The target was a tail assembly chaperone protein, or possibly one domain of it, and the binder was a nanobody.

Target sequence: MREAKTITLQDGERKFTFSIKPMSALKAERWLIRAAFALGGGLSSLTKDADATEIVKALSSVDYDKVAPLWDELLSCCEIVQGGATIPVDADTLDGKIDYPTTVFLLKAAAVQANFGFFGKGGFSHFLSTMRGVLTS

Starting nanobody sequence: QVQLVESGGGLVQAGGSLRLSCGASGTISRIYYMGWYRQASGKQRELVASIFLQTLINYADSVKGRFTISRDNAKNTVYLQMNSLKPEDTAVYYCKASLIDGDYFPTYWGQGTQVTVSS

This is the structural model for those sequences.
Amino acid sequence: MREAKTITLQDGERKFTFSIKPMSALKAERWLIRAAFALGGGLSSLTKDADATEIVKALSSVDYDKVAPLWDELLSCCEIVQGGATIPVDADTLDGKIDYPTTVFLLKAAAVQANFGFFGKGGFSHFLSTMRGVLTS
Amino acid sequence: QVQLVESGGGLVQAGGSLRLSCGASGTISRIYYMGWYRQASGKQRELVASIFLQTLINYADSVKGRFTISRDNAKNTVYLQMNSLKPEDTAVYYCKASLIDGDYFPTYWGQGTQVTVSS
């Protein structure tokens, strides 16, 4: 659960390997509450069967200024693994190394999956239930 | 358009095994999420197992250690190996896939395959 996960993403003709370490439980809870407020009414587009890619799509449909800090925090869980070294993921490293927006989309989805895909039974059901509870309180 | 076709369901005795397959038909760019869900009669549909890319795998607690999800990228197929089956595993099993298709990020569901586990 708290172990880093390794994924490989295709970026055009190049491949990049990422290591993703989940946030601490407290940071993840705070992230989830802030994401719920950013989504607001948009949360209704997600069913309890939603997967990581659907969550990223929903957040990407919200005003950028509301979600940009959430993406920054989520991506800070990631490092590029290159030649025996690691490079932190942030806007500068992505801008300098990654050519395709779909690669960034998939990295975000991988980070969501790594952080929240194991909450309770049923994948994201607890994640979504908590977000809805925050908005109705 | 993409269609997902599940196969491998059927009737099996408790303790037995089944292997479900979900193959994608049509022209497909890249499938990044595949998951198996199940719905028992009178119950809400629940996630059973999911795989994001090749490495981010999750299981429902009720199936951990008994079920294994795997993916064959060359065939655009996801499998669910179900071992040590119990009567409570009886359900319709659905495959779900999320993918990138040009500028679209569609999600598709299969029509389901019945798994029945007898005592």
């Amino acid at each position: 659960m708290r172990e880093a996960k390794t994924i490989t993403l295709q970026d055009g003709e190049r491949k990049f390997t990422f290591s993703i370490k989940p946030m601490s439980a407290l940071k993840a809870e705070r992230w989830l509450i802030r994401a719920a407020f950013a989504l607001g009414g948009g949360l209704s587009s997600l069913t309890k069967d939603a997967d990581a890619t659907e969550i990223v799509k929903a957040l990407s449909s919200v005003d950028y200024d509301k979600v940009a800090p959430l993406w920054d925090e989520l991506l800070s869980c990631c490092e590029i693994v290159q030649g025996g070294a690691t490079i932190p993921v942030d806007a500068d490293t992505l801008d300098g190394k990654i050519d395709y927006p779909t690669t960034v989309f998939l990295l975000k989805a991988a980070a969501v999956q790594a952080n929240f895909g194991f909450f309770g039974k049923g994948g994201f059901s607890h994640f979504l239930s908590t977000m809805r509870g925050v908005l109705t309180s | 358009q993409v269609q997902l076709v599940e196969s491998g369901g059927g009737l099996v005795q408790a303790g037995g095994s089944l292997r479900l397959s979900c193959g994608a038909s049509g022209t497909i760019s890249r499938i990044y999420y595949m998951g198996w869900y199940r719905q028992a009669s009178g119950k809400q549909r629940e996630l059973v197992a999911s795989i994001f890319l090749q490495t981010l795998i999750n299981y429902a607690d009720s199936v951990k250690g008994r079920f294994t999800i795997s993916r064959d990228n060359a065939k655009n197929t996801v499998y669910l190996q179900m071992n040590s089956l119990k009567p409570e595993d009886t359900a319709v099993y659905y495959c779900k896939a999320s993918l990138i298709d040009g500028d679209y990020f569609p999600t598709y569901w299969g029509q389901g395959t019945q798994v029945t586990v007898s005592s």

The site on the target combined a strand (K5 to L9), a helical face (T102 to Q113), a polar stretch (K48 to K57) and a loop containing G117 and F118. Numbering runs sequentially along each chain rather than following an antibody scheme, and every swap is in the binder. All structures and outcomes here came from computer modelling, with no experimental test behind them.

Trial 1 made R30→S in CDR1 and S50→N in CDR2. The arginine had rested against target Q10, and the serine had only grazed target Q113. Following these swaps, the complex showed improved predicted binding, and the variant became the working design. Binder S30 had no stable contact, but N50 hydrogen-bonded to Q113. The longer reach of the amide probably helped, although the two swaps were not separated.

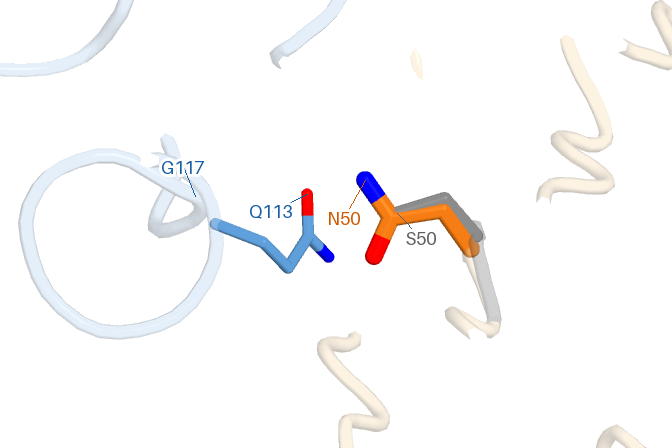
S50→N beside target Q113 and G117, with the old side chain gray, the new one orange and target residues blue. Here and below, any dashes link polar atoms that lie close in one sampled model; the text follows the consensus of the predictions, so the two can differ.

Trial 2 paired Y33→N in CDR1 with P106→E in CDR3. The tyrosine had lain against target D51, and the proline had brushed target K57. The variant's predicted engagement remained about steady, and the swaps were not kept. Binder N33 hydrogen-bonded to D51, while E106 found no lasting partner. The pose shifted and two hydrogen bonds to the backbone of target D49 disappeared, so gains and losses may have cancelled.

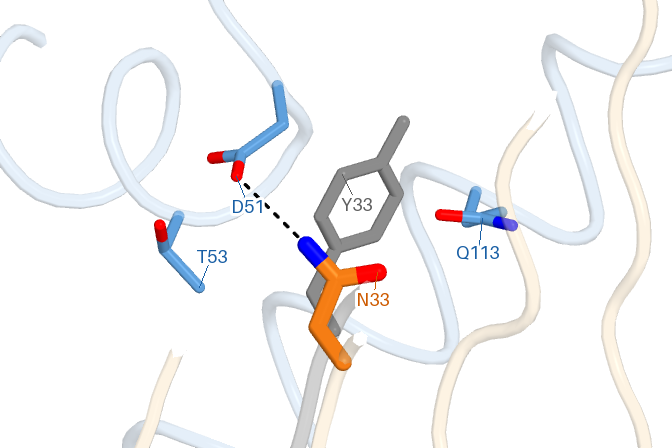
Y33→N with target D51, T53 and Q113.

Trial 3 combined L56→G in CDR2 with S98→D in CDR3. The leucine had nestled among target K5, I7, A110 and Q113, and the serine had hydrogen-bonded to target T53. For this variant, the interface was predicted to bind far worse, and it was discarded. No reliable pose emerged. Glycine has no side chain to bridge the target's strand and helix, which could explain the loss, but this trial alone could not clear the aspartate.

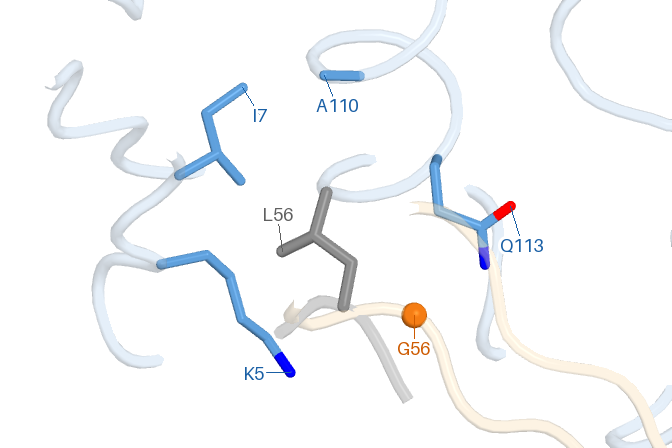
L56→G with target K5, I7, A110 and Q113.

Trial 4 made I28→V, at a CDR1 position with no stable target contact, and N50→S, at the hydrogen bond to target Q113. Owing to these swaps, the modelled complex weakened, and the working design stood. Binder V28 stayed out of contact, while S50 only skimmed Q113. Read alongside trial 1, this suggested that asparagine was the more dependable partner for the glutamine.

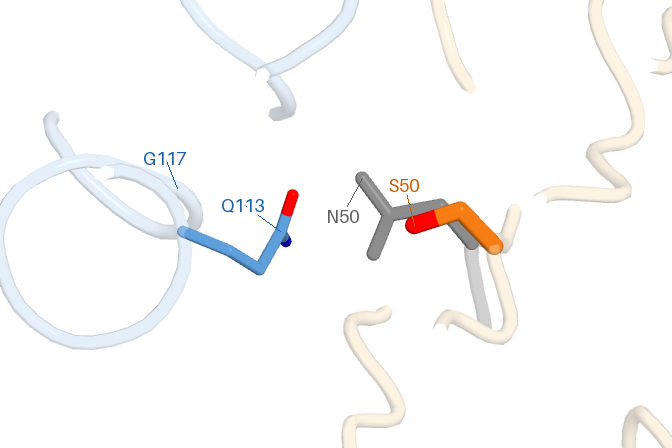
N50→S near target Q113 and G117.

Trial 5 introduced Y33→F and, in CDR3, D103→G. The tyrosine had packed against target D51, and the aspartate had had no regular partner. Following the pair, predicted binding improved, and both swaps joined the working design. Binder F33 still lay against D51, and G103 made no stable contact. The tyrosine's hydroxyl therefore seemed dispensable, but the contacts did not explain the gain.

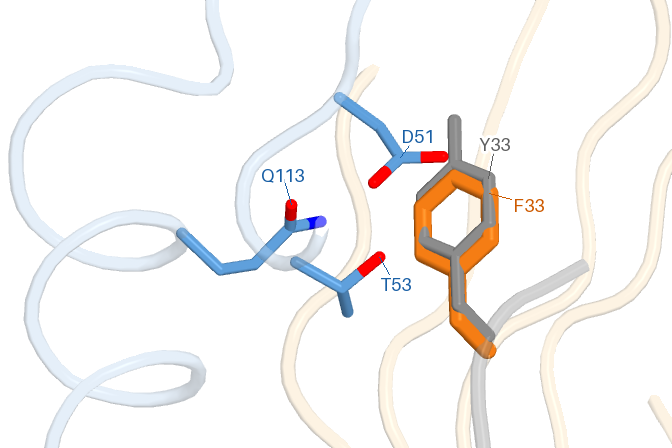
Y33→F with target D51, T53 and Q113.

Trial 6 made Y59→L in CDR2 together with S98→D. The tyrosine had had no lasting target contact, and the serine now only grazed target D51 and T53. The variant's engagement with the target likely intensified in the model, and it became the working design. Binder L59 lightly touched target F118, while D98 packed against T53 and formed a salt bridge with target K57. Binder Y37 also traded its contacts with target D49 for a hydrogen bond to D51. The new charge pair was a plausible source of the gain, and it made L56→G the likelier cause of the loss in trial 3.

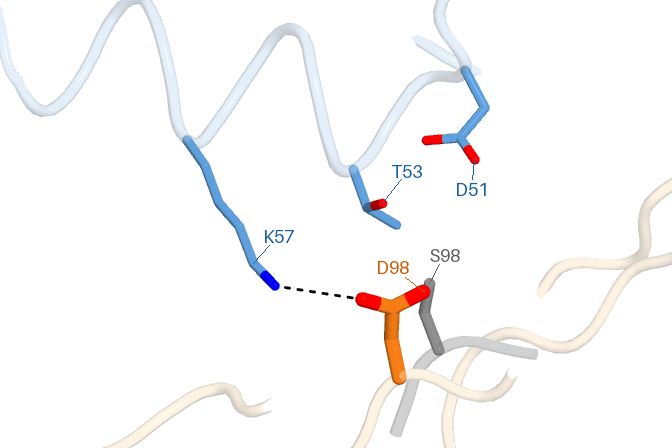
S98→D with target D51, T53 and K57.

Trial 7 changed neighbours in CDR2, I51→V and F52→Q. The isoleucine had just reached target Q113, whereas the phenylalanine had contacted target I7, L106, A109, A110 and Q113. For this variant, the interface bound far worse in the prediction, and it was set aside. The model could not place the binder with confidence. Most likely a polar amide could not replace a broad ring on this largely hydrophobic patch.

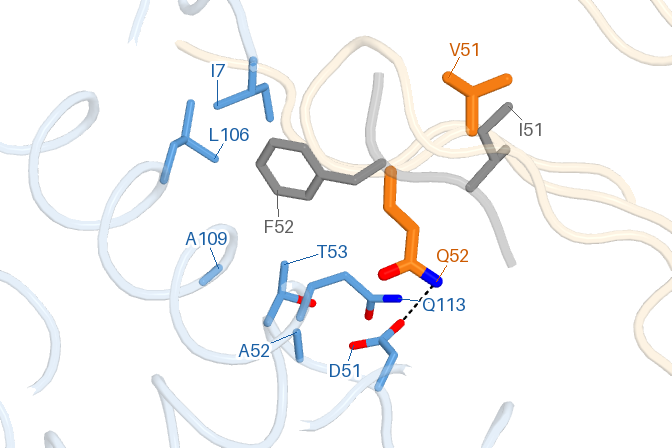
F52→Q and I51→V with target residues including I7, L106, A109 and Q113.

Trial 8 combined F33→I with N50→S. The ring had covered target D51 and T53, and the asparagine had hydrogen-bonded to target Q113. With these swaps, the modelled complex weakened sharply, and neither was kept. Binder S50 did bond to Q113 this time, but I33 made only glancing contact with target D51, A52 and T53, and binder D98 lost its salt bridge. A branched side chain may have supported this region less well than a flat ring.

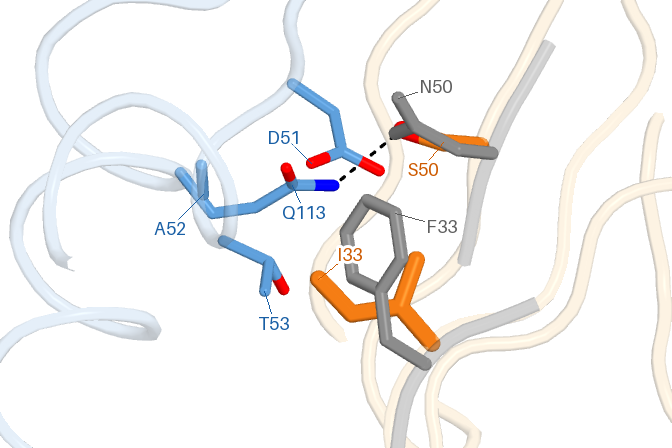
F33→I and N50→S with target D51, A52, T53 and Q113.

Trial 9 made N58→Y in CDR2 and T107→D in CDR3. The asparagine had hydrogen-bonded to both the backbone and side chain of target Q113 and had packed against target G117 and F118. The threonine had hydrogen-bonded to target K57. Following these swaps, the complex showed impaired predicted binding, so the working design stayed. Binder Y58 kept the packing without the hydrogen bonds, and D107 scarcely reached K57 despite its opposite charge. Either loss could have accounted for the decline.

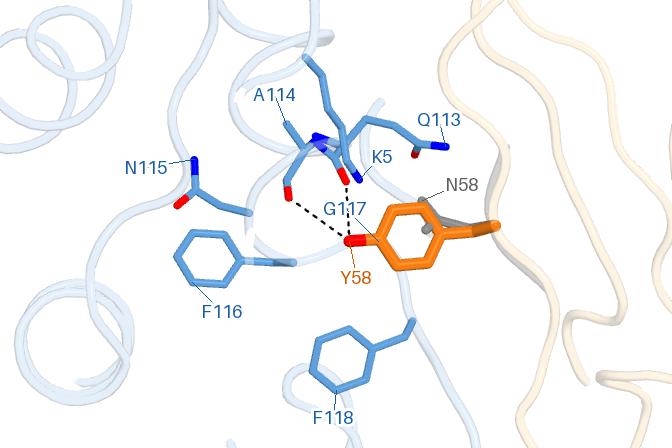
N58→Y with target residues including Q113, G117 and F118.

Trial 10 paired F33→K, at the ring against target D51 and T53, with N50→T, at the amide bonded to target Q113. The variant's predicted engagement faded steeply, and it was dropped. No trustworthy pose was found. Lysine might seem a natural partner for D51, but binder K96 already paired with it, so a second positive charge may have fitted poorly. The shorter threonine could also have contributed.

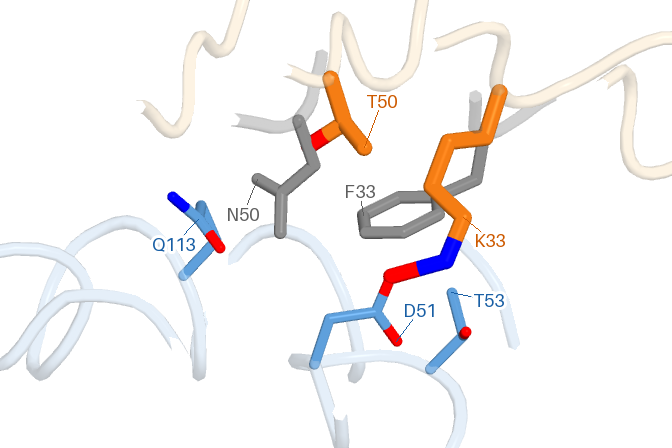
F33→K and N50→T with target D51, T53 and Q113.

Trial 11 made N58→L and D98→Y. The asparagine had held target Q113 and touched the neighbouring loop, while the aspartate had contacted target T53 and K57. For this variant, the interface was expected to bind far worse, and it was not adopted. Binder L58 packed only against target G117. Binder Y98 hydrogen-bonded to target D51 and packed against D51 and T53, but could form no salt bridge. The new contacts apparently did not repay the polar ones lost.

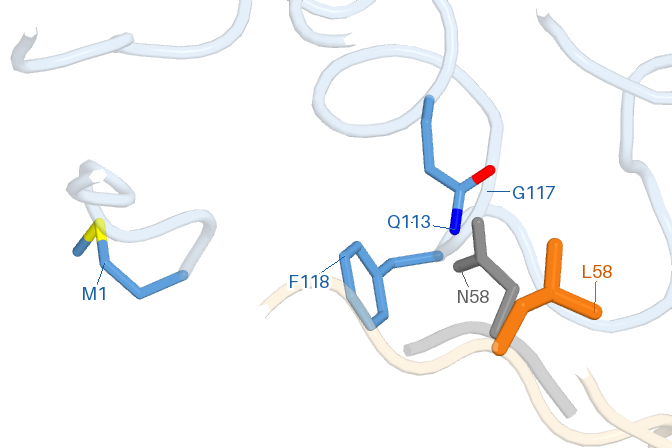
N58→L with target residues including Q113, G117 and F118.

Trial 12 combined L56→K with N58→W. The leucine had sat among target K5, I7, A110 and Q113, its backbone bonding to Q113, which the asparagine had also held. Owing to these swaps, the modelled complex weakened greatly, and the working design was unchanged. There was no dependable pose to inspect. A positive charge beside K5 and I7, or a bulky ring against the target's loop, could each have been disruptive.

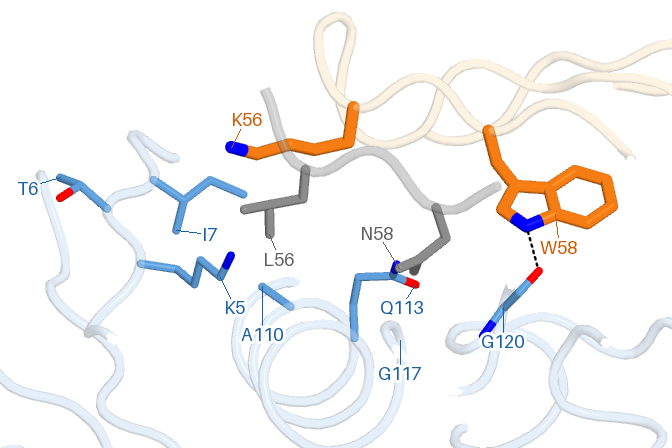
L56→K and N58→W with target residues including K5, I7, Q113 and G117.

Trial 13 made F33→N and I51→L. The ring had packed against target D51 and T53, and the isoleucine had brushed target Q113. Following these swaps, predicted binding was severely impaired, and both were rejected. Binder N33 hydrogen-bonded to D51 and still touched T53, but L51 had no stable contact and binder F52 lost target I7 and L106. Because N33 had been tolerated in trial 2, the cause may have been L51 disturbing its neighbour, or the changes made to the design since then.

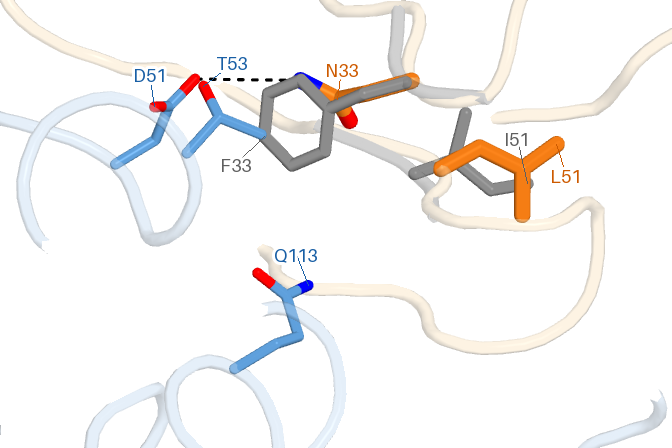
F33→N and I51→L with target D51, T53 and Q113.

Trial 14 paired T55→L in CDR2 with N58→Y. The threonine had skimmed target T6 and I7, and the asparagine had bonded twice to target Q113. The variant's engagement likely faded by a wide margin in the model, and it was not carried forward. Binder L55 packed against I7, but Y58 only grazed target Q113, G120 and S125. As in trials 9 and 11, losing the amide's hydrogen bonds offered a likely explanation.

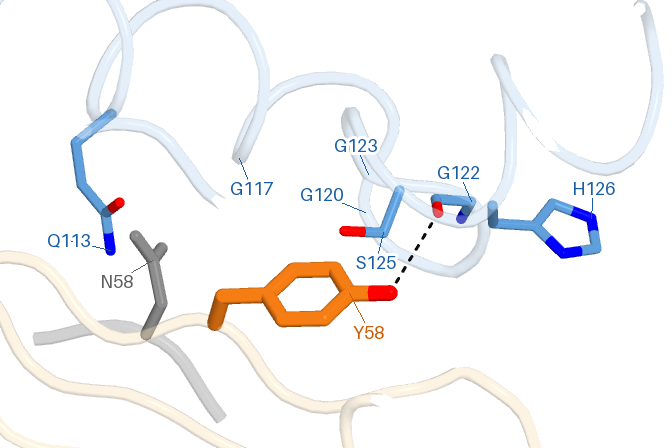
N58→Y with target residues including Q113, G120 and S125.

Trial 15 made L56→Y and, in CDR3, G102→A. The leucine had contacted target K5, I7, A110 and Q113, while the glycine had had no regular partner. For this variant, the interface was predicted to bind far worse, and the working design stood. Binder A102 remained out of contact. Binder Y56 kept I7, A110 and Q113 but lost K5, and neither it nor binder N50 hydrogen-bonded to Q113 any longer. The larger ring may have pushed CDR2 out of position.

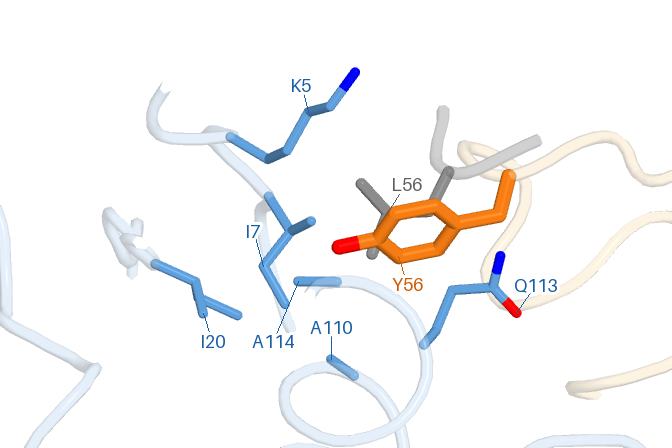
L56→Y with target residues including K5, I7, A110 and Q113.

The best design overall came from trial 6 and carried R30→S, Y33→F, S50→N, Y59→L, S98→D and D103→G. It was predicted to bind far better than the starting nanobody, with a confidently modelled interface.

Final sequence: QVQLVESGGGLVQAGGSLRLSCGASGTISSIYFMGWYRQASGKQRELVANIFLQTLINLADSVKGRFTISRDNAKNTVYLQMNSLKPEDTAVYYCKADLIDGGYFPTYWGQGTQVTVSS

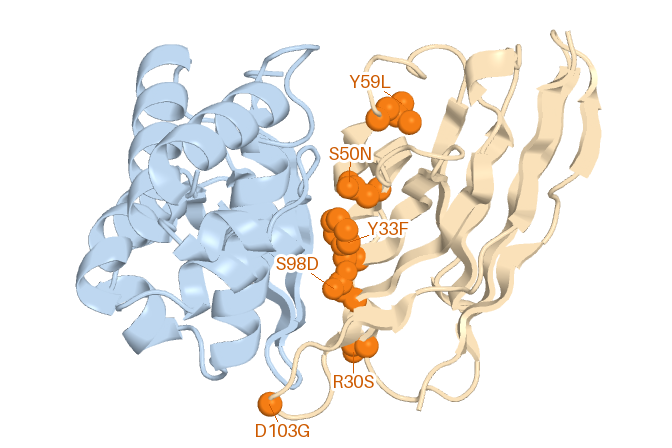
The whole final complex, with the target pale blue, the binder pale orange and side chains that differ from the start as orange spheres.

Since every trial changed two residues, the preferences at single positions remain inferences. The predictions favored a hydrophobic core of binder F52 and L56 against target I7 and A110, with binder N50 and N58 hydrogen-bonding to target Q113 beside it. On the polar stretch, they favored a ring at binder position 33 over target D51 and T53, binder Y37 and K96 engaging D51, and binder D98 and T107 engaging target K57. Binder Y32, I100 and F105 covered the helical face around target T102, F105 and L106, but were never varied.

The predictions argued against designs that made binder position 52 polar, gave position 56 a tiny, charged or aromatic residue, replaced the amides at 50 and 58, or put isoleucine or lysine at 33. They also cautioned against trading an established hydrogen bond or salt bridge for extra bulk.